The starting design was a 68-residue, three-helix minibinder that lay against a DUF488 domain-containing protein from the Microgenomates group. All structures and outcomes described here are a structural model's predictions, plausible but untested by experiment.

Target sequence: MVKTKSVQKPANKDDGIRICIMRRIKPKFEFDIWMPTLAPSTKLLKEYHDKKISWSKFEEKFKENVLRKQTEYLDILINIAKKNTITLLCWEETPEKCHRRLVTEKLKKMNPRIKTCIL

Starting binder sequence: QSFRAALILLAYMSEKLFKQYIQSIKDALKEQIGEYAKELRKFVDDHIKLLREAFKEVEEERAKKANQ

The two are predicted to dock like this:
Amino acid sequence: MVKTKSVQKPANKDDGIRICIMRRIKPKFEFDIWMPTLAPSTKLLKEYHDKKISWSKFEEKFKENVLRKQTEYLDILINIAKKNTITLLCWEETPEKCHRRLVTEKLKKMNPRIKTCIL
Amino acid sequence: QSFRAALILLAYMSEKLFKQYIQSIKDALKEQIGEYAKELRKFVDDHIKLLREAFKEVEEERAKKANQ
Repeated sequence: MVKTKSVQKPANKDDGIRICIMRRIKPKFEFDIWMPTLAPSTKLLKEYHDKKISWSKFEEKFKENVLRKQTEYLDILINIAKKNTITLLCWEETPEKCHRRLVTEKLKKMNPRIKTCIL
Repeated sequence: QSFRAALILLAYMSEKLFKQYIQSIKDALKEQIGEYAKELRKFVDDHIKLLREAFKEVEEERAKKANQ
């Protein structure tokens, strides 16, 4: 099963394997695995935060530059999720404008039998 | 729990992918350190500018009193 969650929310036993997919981390963040290969680039984050691009354009660039190129890591996550709960961690409180949703939707497209819970 | 999670993850990785993965972590950390250093430099430079401007005002006031 693949869950998503803000890293700002407390860790829960039900999270299973906690996988941080952020570009930047802090020591206080609770995760088991850091996987920056599935994070947006620093440049892409800056363009979005500086309002040079829309969320729609950010989403398009993230899909093209990260999700299309990192299929080996996505395949590994699918294989782990068949036998374990994994939780993908990003900063944003809600998933609507967060790449954790995009990664999870890609995993679901690659293997429709994987259960997902996007928070 | 993190060691067990690492064993589960790495069981699906070739040695080549493992090396790339480790490099990605090193690169992400190096980038974060570099960006933090830039932020600190800007903060310090801005503060020095403020102090220089303030000292200039102090010197102007001293010059006024010396001319009394």

On the binder's first helix, Ala5, Ile8, Leu9 and Tyr12 covered a hydrophobic surface that included the target's Ile17, Ile33, Met35, Ile76 and Ile80. On the second, Tyr21 hydrogen-bonded to the backbone of target Trp34, while the binder's Ile25 and Ala28 rested against target Trp34 and Pro36. This design was the first baseline, meaning the best design so far, from which each mutant was made and against which it was judged. Below, residues belong to the binder unless marked as the target's.

## Mutant 1: Ser2, Ile8 and Ser24

Tyrosine in place of Ser2, serine in place of Ile8 and threonine in place of Ser24 made a worse predicted binder. Tyr2 lay against target Asp32 without serine's hydrogen bond. Ile8 had covered target Ile17 and Ile80, whereas Ser8 only grazed the latter. Thr24 fitted more closely against target Pro36 and Thr37, and Glu31 gained a salt bridge to target Arg23. The lost hydrophobic contact may have outweighed these gains, though the substitutions were not tested separately.

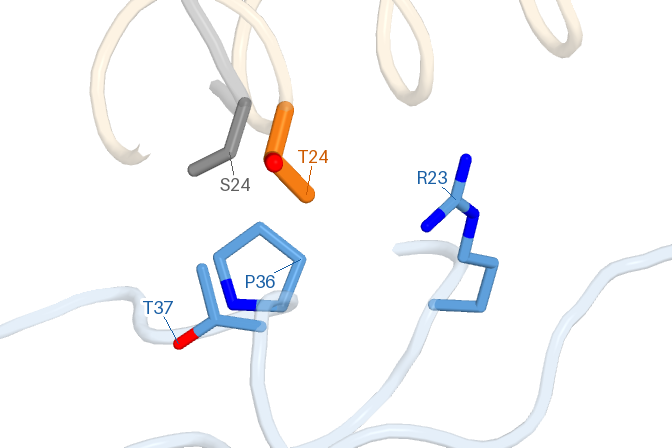
Threonine (orange) in place of Ser24 (gray), with target Arg23, Pro36 and Thr37 in blue. In every panel, a dashed line is a polar contact in that particular model; the text follows the consensus of the predictions, so the two can differ.

## Mutant 2: Ser24

Aspartate in place of Ser24 left predicted binding where it was. Serine had only brushed target Pro36 and Thr37, and aspartate formed a hydrogen bond to that threonine. Polar groups give up water to make such bonds, which may explain the lack of benefit. Ser24 stayed.

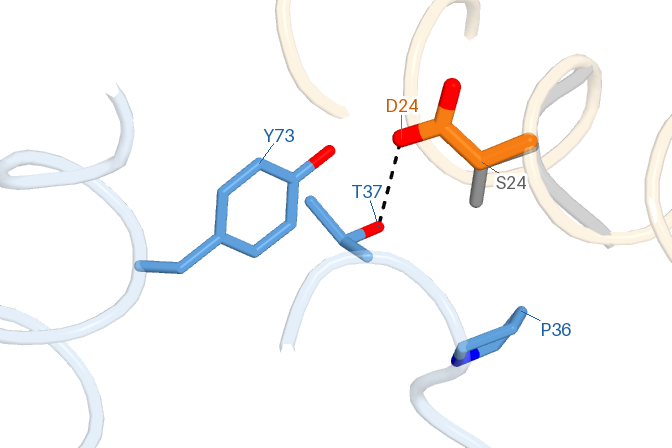
Aspartate in place of Ser24, with target Pro36, Thr37 and Tyr73.

## Mutant 3: Gln1

With histidine in place of Gln1, the binder's modelled grip held steady. Glutamine had skimmed target Gly16 and Asp32, and histidine skimmed only the aspartate, so little seemed to be at stake at this end of the chain. The baseline was unchanged.

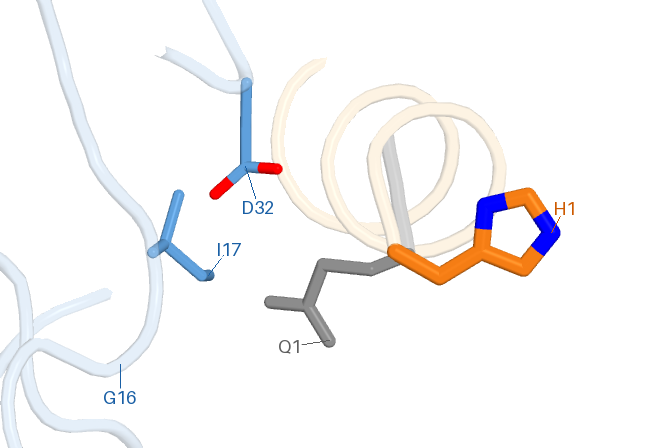
Histidine in place of Gln1, with target Gly16, Ile17 and Asp32.

## Mutant 4: Tyr12, Ala28 and Leu29

With phenylalanine in place of Tyr12, glutamate in place of Ala28 and phenylalanine in place of Leu29, predicted affinity fell sharply. The mutant could not be placed reliably on the target, so its contacts were unknown. In the baseline, Tyr12 had covered target Ile76, Asn79 and Ile80, and Leu29 had scarcely reached target Trp34. One suspect was Glu28, which put a long, charged side chain where a methyl group had met target Trp34 and Pro36, but any of the three could have contributed.

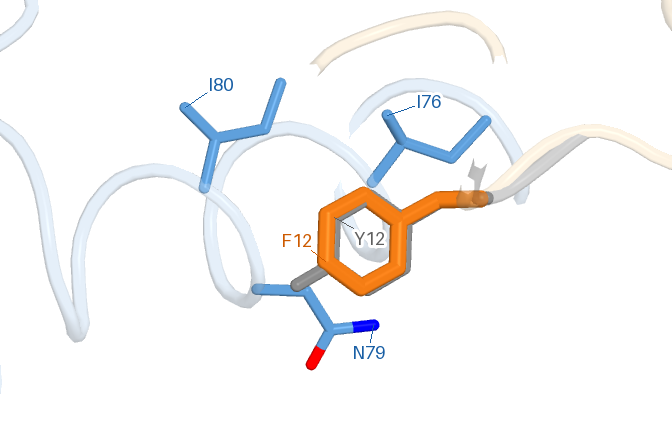
Phenylalanine in place of Tyr12, with target Ile76, Asn79 and Ile80.

## Mutant 5: Leu17, Tyr21 and His47

Glutamine in place of Leu17, tryptophan in place of Tyr21 and tyrosine in place of His47 gave a better predicted binder. Gln17 exchanged leucine's contacts with target Glu72 and Tyr73 for a hydrogen bond from its own backbone to that tyrosine. Trp21 kept the bond to the backbone of target Trp34 and spread its larger ring over target Ile33, Trp34 and Met35.

His47 had made no lasting contact, but Tyr47 lay against target Ile33 and Trp34 and hydrogen-bonded to the backbone of target Asp32 and Trp34. Leu40 and Phe43 also met target Ile25, bringing more of the third helix into the interface. The gain belonged to the set, and all three substitutions entered the baseline.

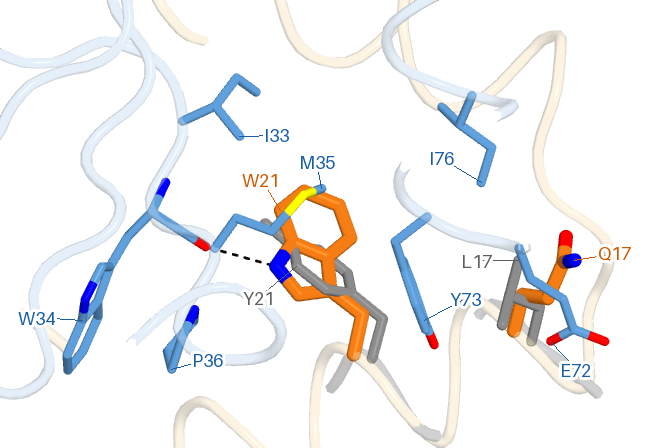
Tryptophan in place of Tyr21 and glutamine in place of Leu17, with target residues including Ile33, Trp34, Met35, Glu72 and Tyr73.

## Mutant 6: Gln1

Asparagine in place of Gln1, introduced into the new baseline, did not shift computed binding and was not kept. Here glutamine had hydrogen-bonded to target Asp32 and the backbone of target Gly16, while the shorter asparagine hardly reached the aspartate. Bonds made by a presumably mobile chain end appeared to be worth little.

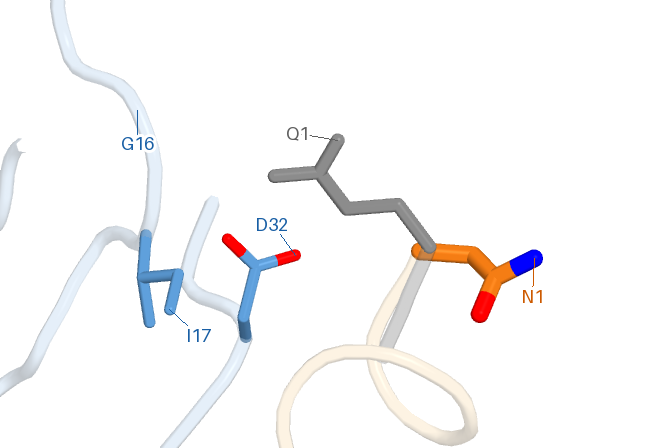
Asparagine in place of Gln1, with target Gly16, Ile17 and Asp32.

## Mutant 7: Phe43

Once methionine stood in place of Phe43, the predicted hold on the target tightened greatly. Phenylalanine had touched Ile25, Pro27 and Phe31 in a target loop. Methionine kept the first two contacts, and Tyr36 newly settled against target Pro27. A slimmer, flexible side chain may have let the third helix seat better, although the contacts alone did not explain so large a gain. Met43 joined the baseline.

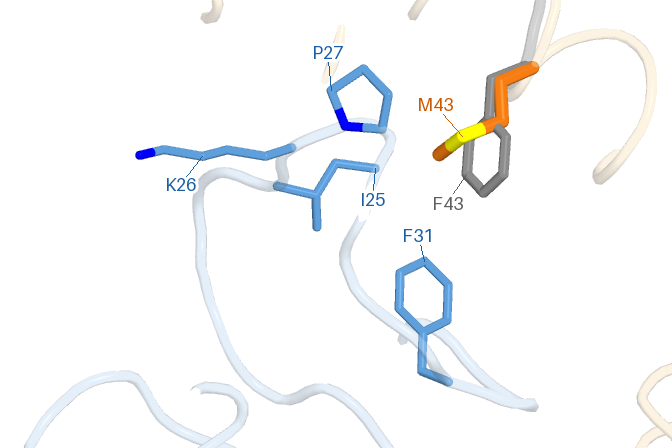
Methionine in place of Phe43, with target Ile25, Lys26, Pro27 and Phe31.

## Mutant 8: Tyr47

With phenylalanine in place of Tyr47, computed affinity dropped steeply. The ring still lay against target Ile33 and Trp34, but without its hydroxyl it could not bond to the backbone of target Asp32 and Trp34. A new bond from Ser2 to the backbone of target Asp32 did not compensate. Since the two side chains differ only by that hydroxyl, its hydrogen bonds were probably an important anchor.

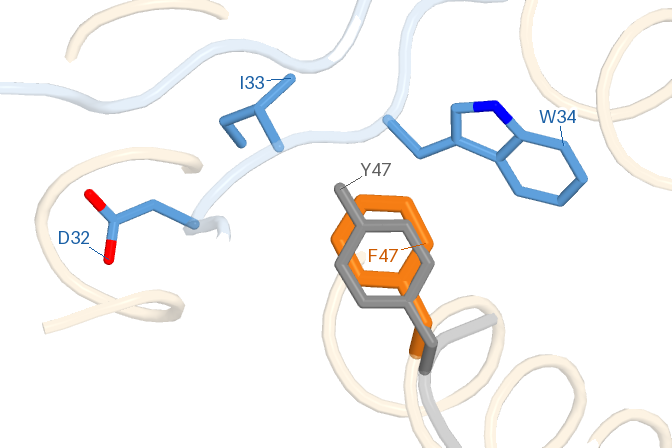
Phenylalanine in place of Tyr47, with target Asp32, Ile33 and Trp34.

## Mutant 9: Ala28

Aspartate in place of Ala28 produced a far worse predicted binder. No trustworthy bound arrangement emerged. Alanine had fitted against the rings of target Trp34 and Pro36, where a carboxylate would probably be both crowded and deprived of water. This single substitution strengthened the suspicion about Glu28 in mutant 4.

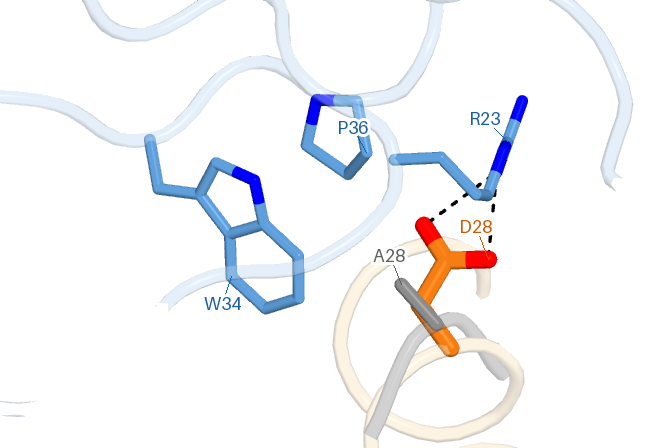
Aspartate in place of Ala28, with target Arg23, Trp34 and Pro36.

## Mutant 10: Ala6

Glutamate in place of Ala6 shifted modelled binding strongly for the worse. Alanine had only grazed target Ile33, and glutamate made fuller contact with it. However, Trp21 lost that same residue, Leu9 lost target Ile76, and Tyr36 lost target Pro27. The larger, charged side chain may have nudged the binder out of its fit.

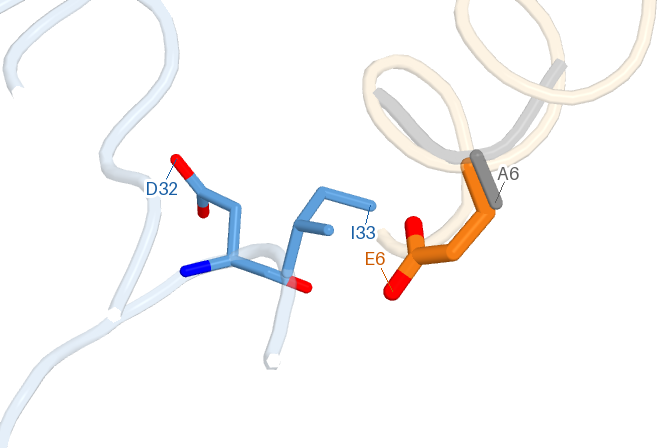
Glutamate in place of Ala6, with target Asp32 and Ile33.

## Mutant 11: Gln1, Ala5 and Gln20

With tyrosine in place of Gln1, tryptophan in place of Ala5 and isoleucine in place of Gln20, the expected hold stayed about the same. Tyr1 let go of target Asp32, while Trp5 met the same target residues as alanine: Ile17, Asp32 and Ile33. Ile20 and Gln17 both settled against target Tyr73, but Tyr47 lost its packing against target Ile33 and Trp34. Gains and losses may have cancelled, and none of the three was kept.

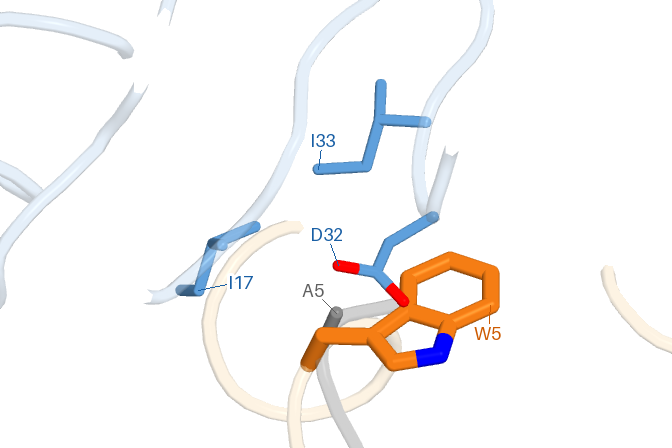
Tryptophan in place of Ala5, with target Ile17, Asp32 and Ile33.

## Mutant 12: Trp21

With tyrosine back in place of Trp21, predicted affinity fell a long way. Tyrosine still bonded to the backbone of target Trp34 but did not cover target Ile33 and Met35. The backbone hydrogen bonds from binder positions 17 and 21 to target Tyr73 also disappeared. In this setting, tryptophan seemed to seat the second helix better than tyrosine did.

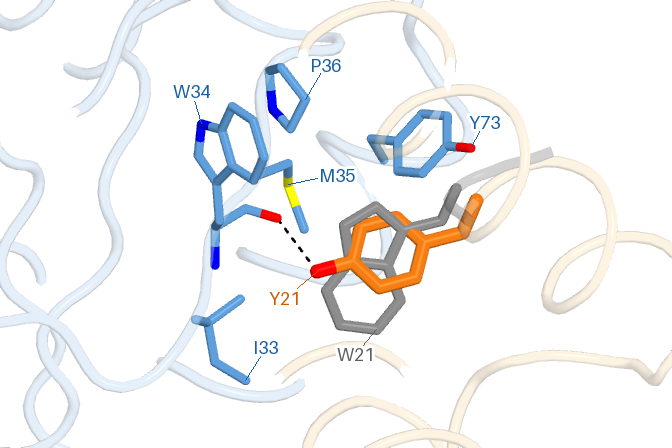
Tyrosine in place of Trp21, with target Ile33, Trp34, Met35 and Tyr73.

## Mutant 13: Tyr12, Trp21 and Leu40

Leucine in place of Tyr12, phenylalanine in place of Trp21 and methionine in place of Leu40 brought no clear change in predicted binding. Leu12 and Met40 kept their predecessors' partners. Phe21 lost target Ile33 and Trp34, but unlike tyrosine in mutant 12 it retained contact with target Met35 and the backbone bond to target Tyr73. Those may have mattered more than ring size. Alternatively, the other substitutions, or new bonds from Glu31 and Gln32 to target Arg23, may have offset a loss. The baseline stood.

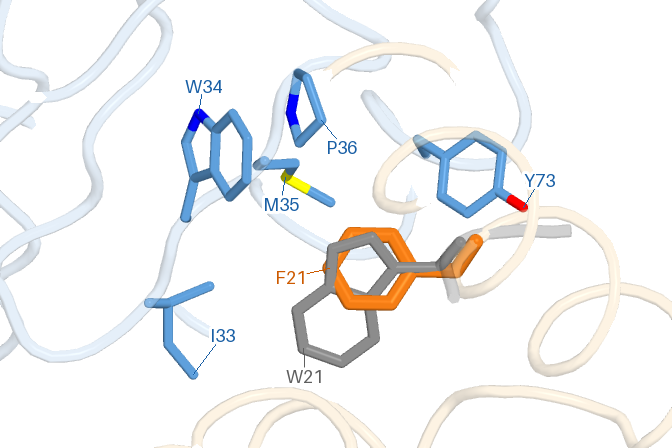
Phenylalanine in place of Trp21, with target Ile33, Trp34, Met35 and Tyr73.

## Mutant 14: Leu9, Ile25 and Glu31

Glutamate in place of Leu9, glutamine in place of the binder's Ile25 and tyrosine in place of Glu31 shifted computed binding very unfavorably. The mutant's position on the target was too uncertain to read contacts from. Leu9 had lain on target Ile33, Met35 and Ile76, and binder Ile25 on target Trp34 and Pro36. Making both polar plausibly undermined the hydrophobic interface, though replacing Glu31, which had bonded to target Thr42, may also have hurt.

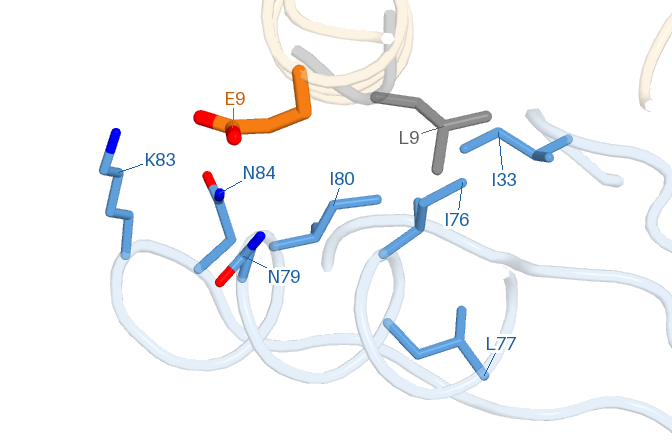
Glutamate in place of Leu9, with target residues including Ile33, Ile76, Leu77 and Ile80.

## Mutant 15: Gln20

When lysine was present in place of Gln20, the modelled grip tightened. Glutamine had made only glancing contact with target Glu72 and Tyr73. Lysine formed a salt bridge with the first and lay against the second, which Gln17 now leaned on too. A hydrocarbon stem ending in a positive charge seemed well matched to an aromatic ring beside an acid. Lys20 was carried into the baseline.

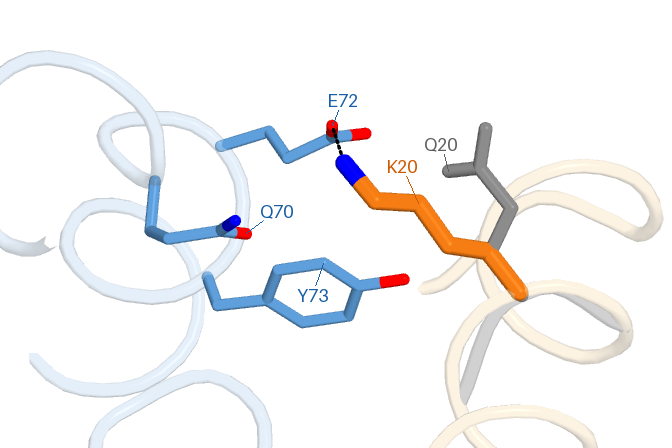
Lysine in place of Gln20, with target Gln70, Glu72 and Tyr73.

## Mutant 16: Ser2, Glu31 and Met43

With arginine in place of Ser2, lysine in place of Glu31 and phenylalanine in place of Met43, expected affinity fell markedly. Arg2 gained a bond to the backbone of target Phe31. Lys31 lost the bond to target Thr42 and brought a positive charge near target Arg24. Phe43 touched more of the target loop than methionine had, yet Tyr36 lost target Pro27 and Leu40 lost target Lys26. This echoed mutant 7 in reverse, although the other two substitutions could have shared the blame.

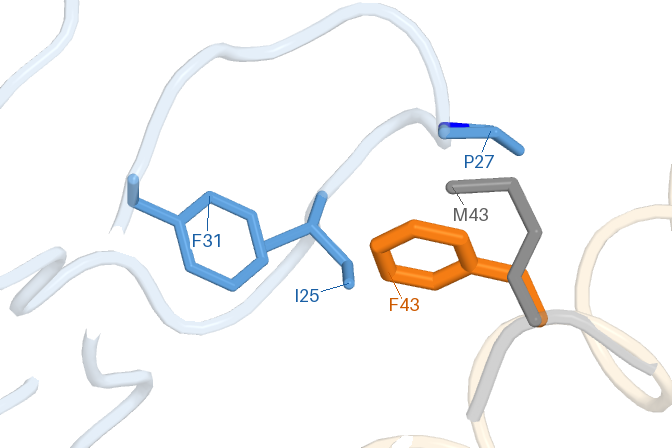
Phenylalanine in place of Met43, with target Ile25, Pro27 and Phe31.

## Mutant 17: Tyr47

Phenylalanine in place of Tyr47, now alongside Lys20, again made a far worse predicted binder. The ring kept its contacts, but both bonds to the backbone of target Asp32 and Trp34 vanished, and Trp21 no longer rested against target Trp34. Lys20 apparently had not made the hydroxyl dispensable.

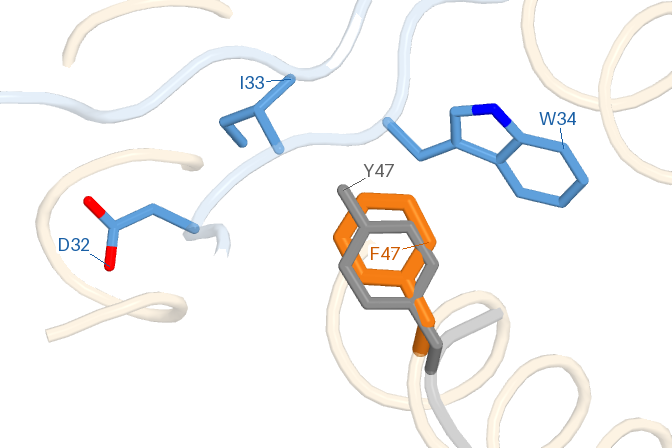
Phenylalanine in place of Tyr47, with target Asp32, Ile33 and Trp34.

## Mutant 18: Ala6

Arginine in place of Ala6, set into the baseline, greatly weakened predicted binding. It hydrogen-bonded to the backbone of target Asp32, but packing was lost between Ala5 and target Ile33, Leu9 and target Ile76, and Gln17 and target Tyr73. Since glutamate had also fared badly here, the trouble was probably bulk, or a charge of either sign near a hydrophobic surface.

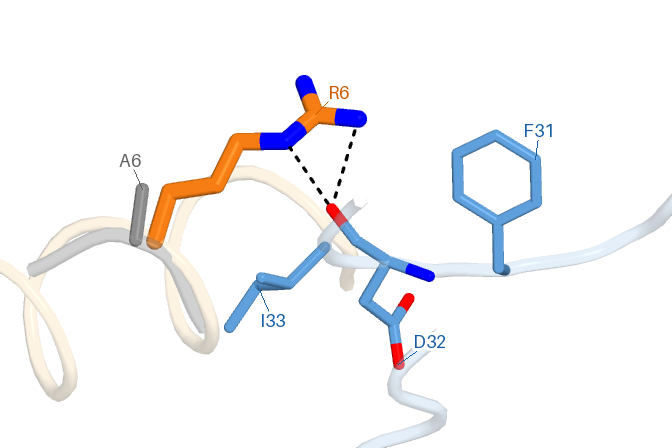
Arginine in place of Ala6, with target Phe31, Asp32 and Ile33.

## What the target wanted

The best design overall was mutant 15, predicted to bind far better than the start. It carried glutamine in place of Leu17, lysine in place of Gln20, tryptophan in place of Tyr21, methionine in place of Phe43 and tyrosine in place of His47. Its interface was modelled with confidence and involved all three helices.

Final binder sequence: QSFRAALILLAYMSEKQFKKWIQSIKDALKEQIGEYAKELRKMVDDYIKLLREAFKEVEEERAKKANQ

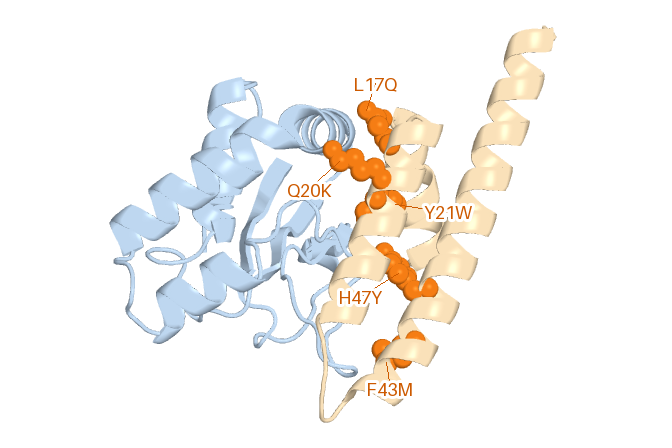
The whole final complex, with the target in pale blue, the binder in pale orange and side chains that differ from the start as orange spheres.

The predictions favored a nonpolar face, made of binder positions 5, 8, 9, 12, 13, 25 and 28, against the target's Ile17, its Ile33 to Pro36 stretch and its helix bearing Tyr73, Ile76 and Ile80. They favored tyrosine at position 47, with its hydroxyl bonded to the target backbone, and tryptophan over tyrosine at 21, where phenylalanine was tolerated in one combination. They also preferred flexible methionine to phenylalanine at 43, against target Pro27, and lysine to glutamine at 20, beside target Glu72.

Positions 1 and 24 made little difference when changed alone. The predictions argued against long, charged side chains at 6 and acidic ones at 28 and, less certainly because the substitutions came in groups, against polar residues at 8, 9 and 25. An added contact was no guarantee of better predicted binding, especially when contacts elsewhere were lost along with it.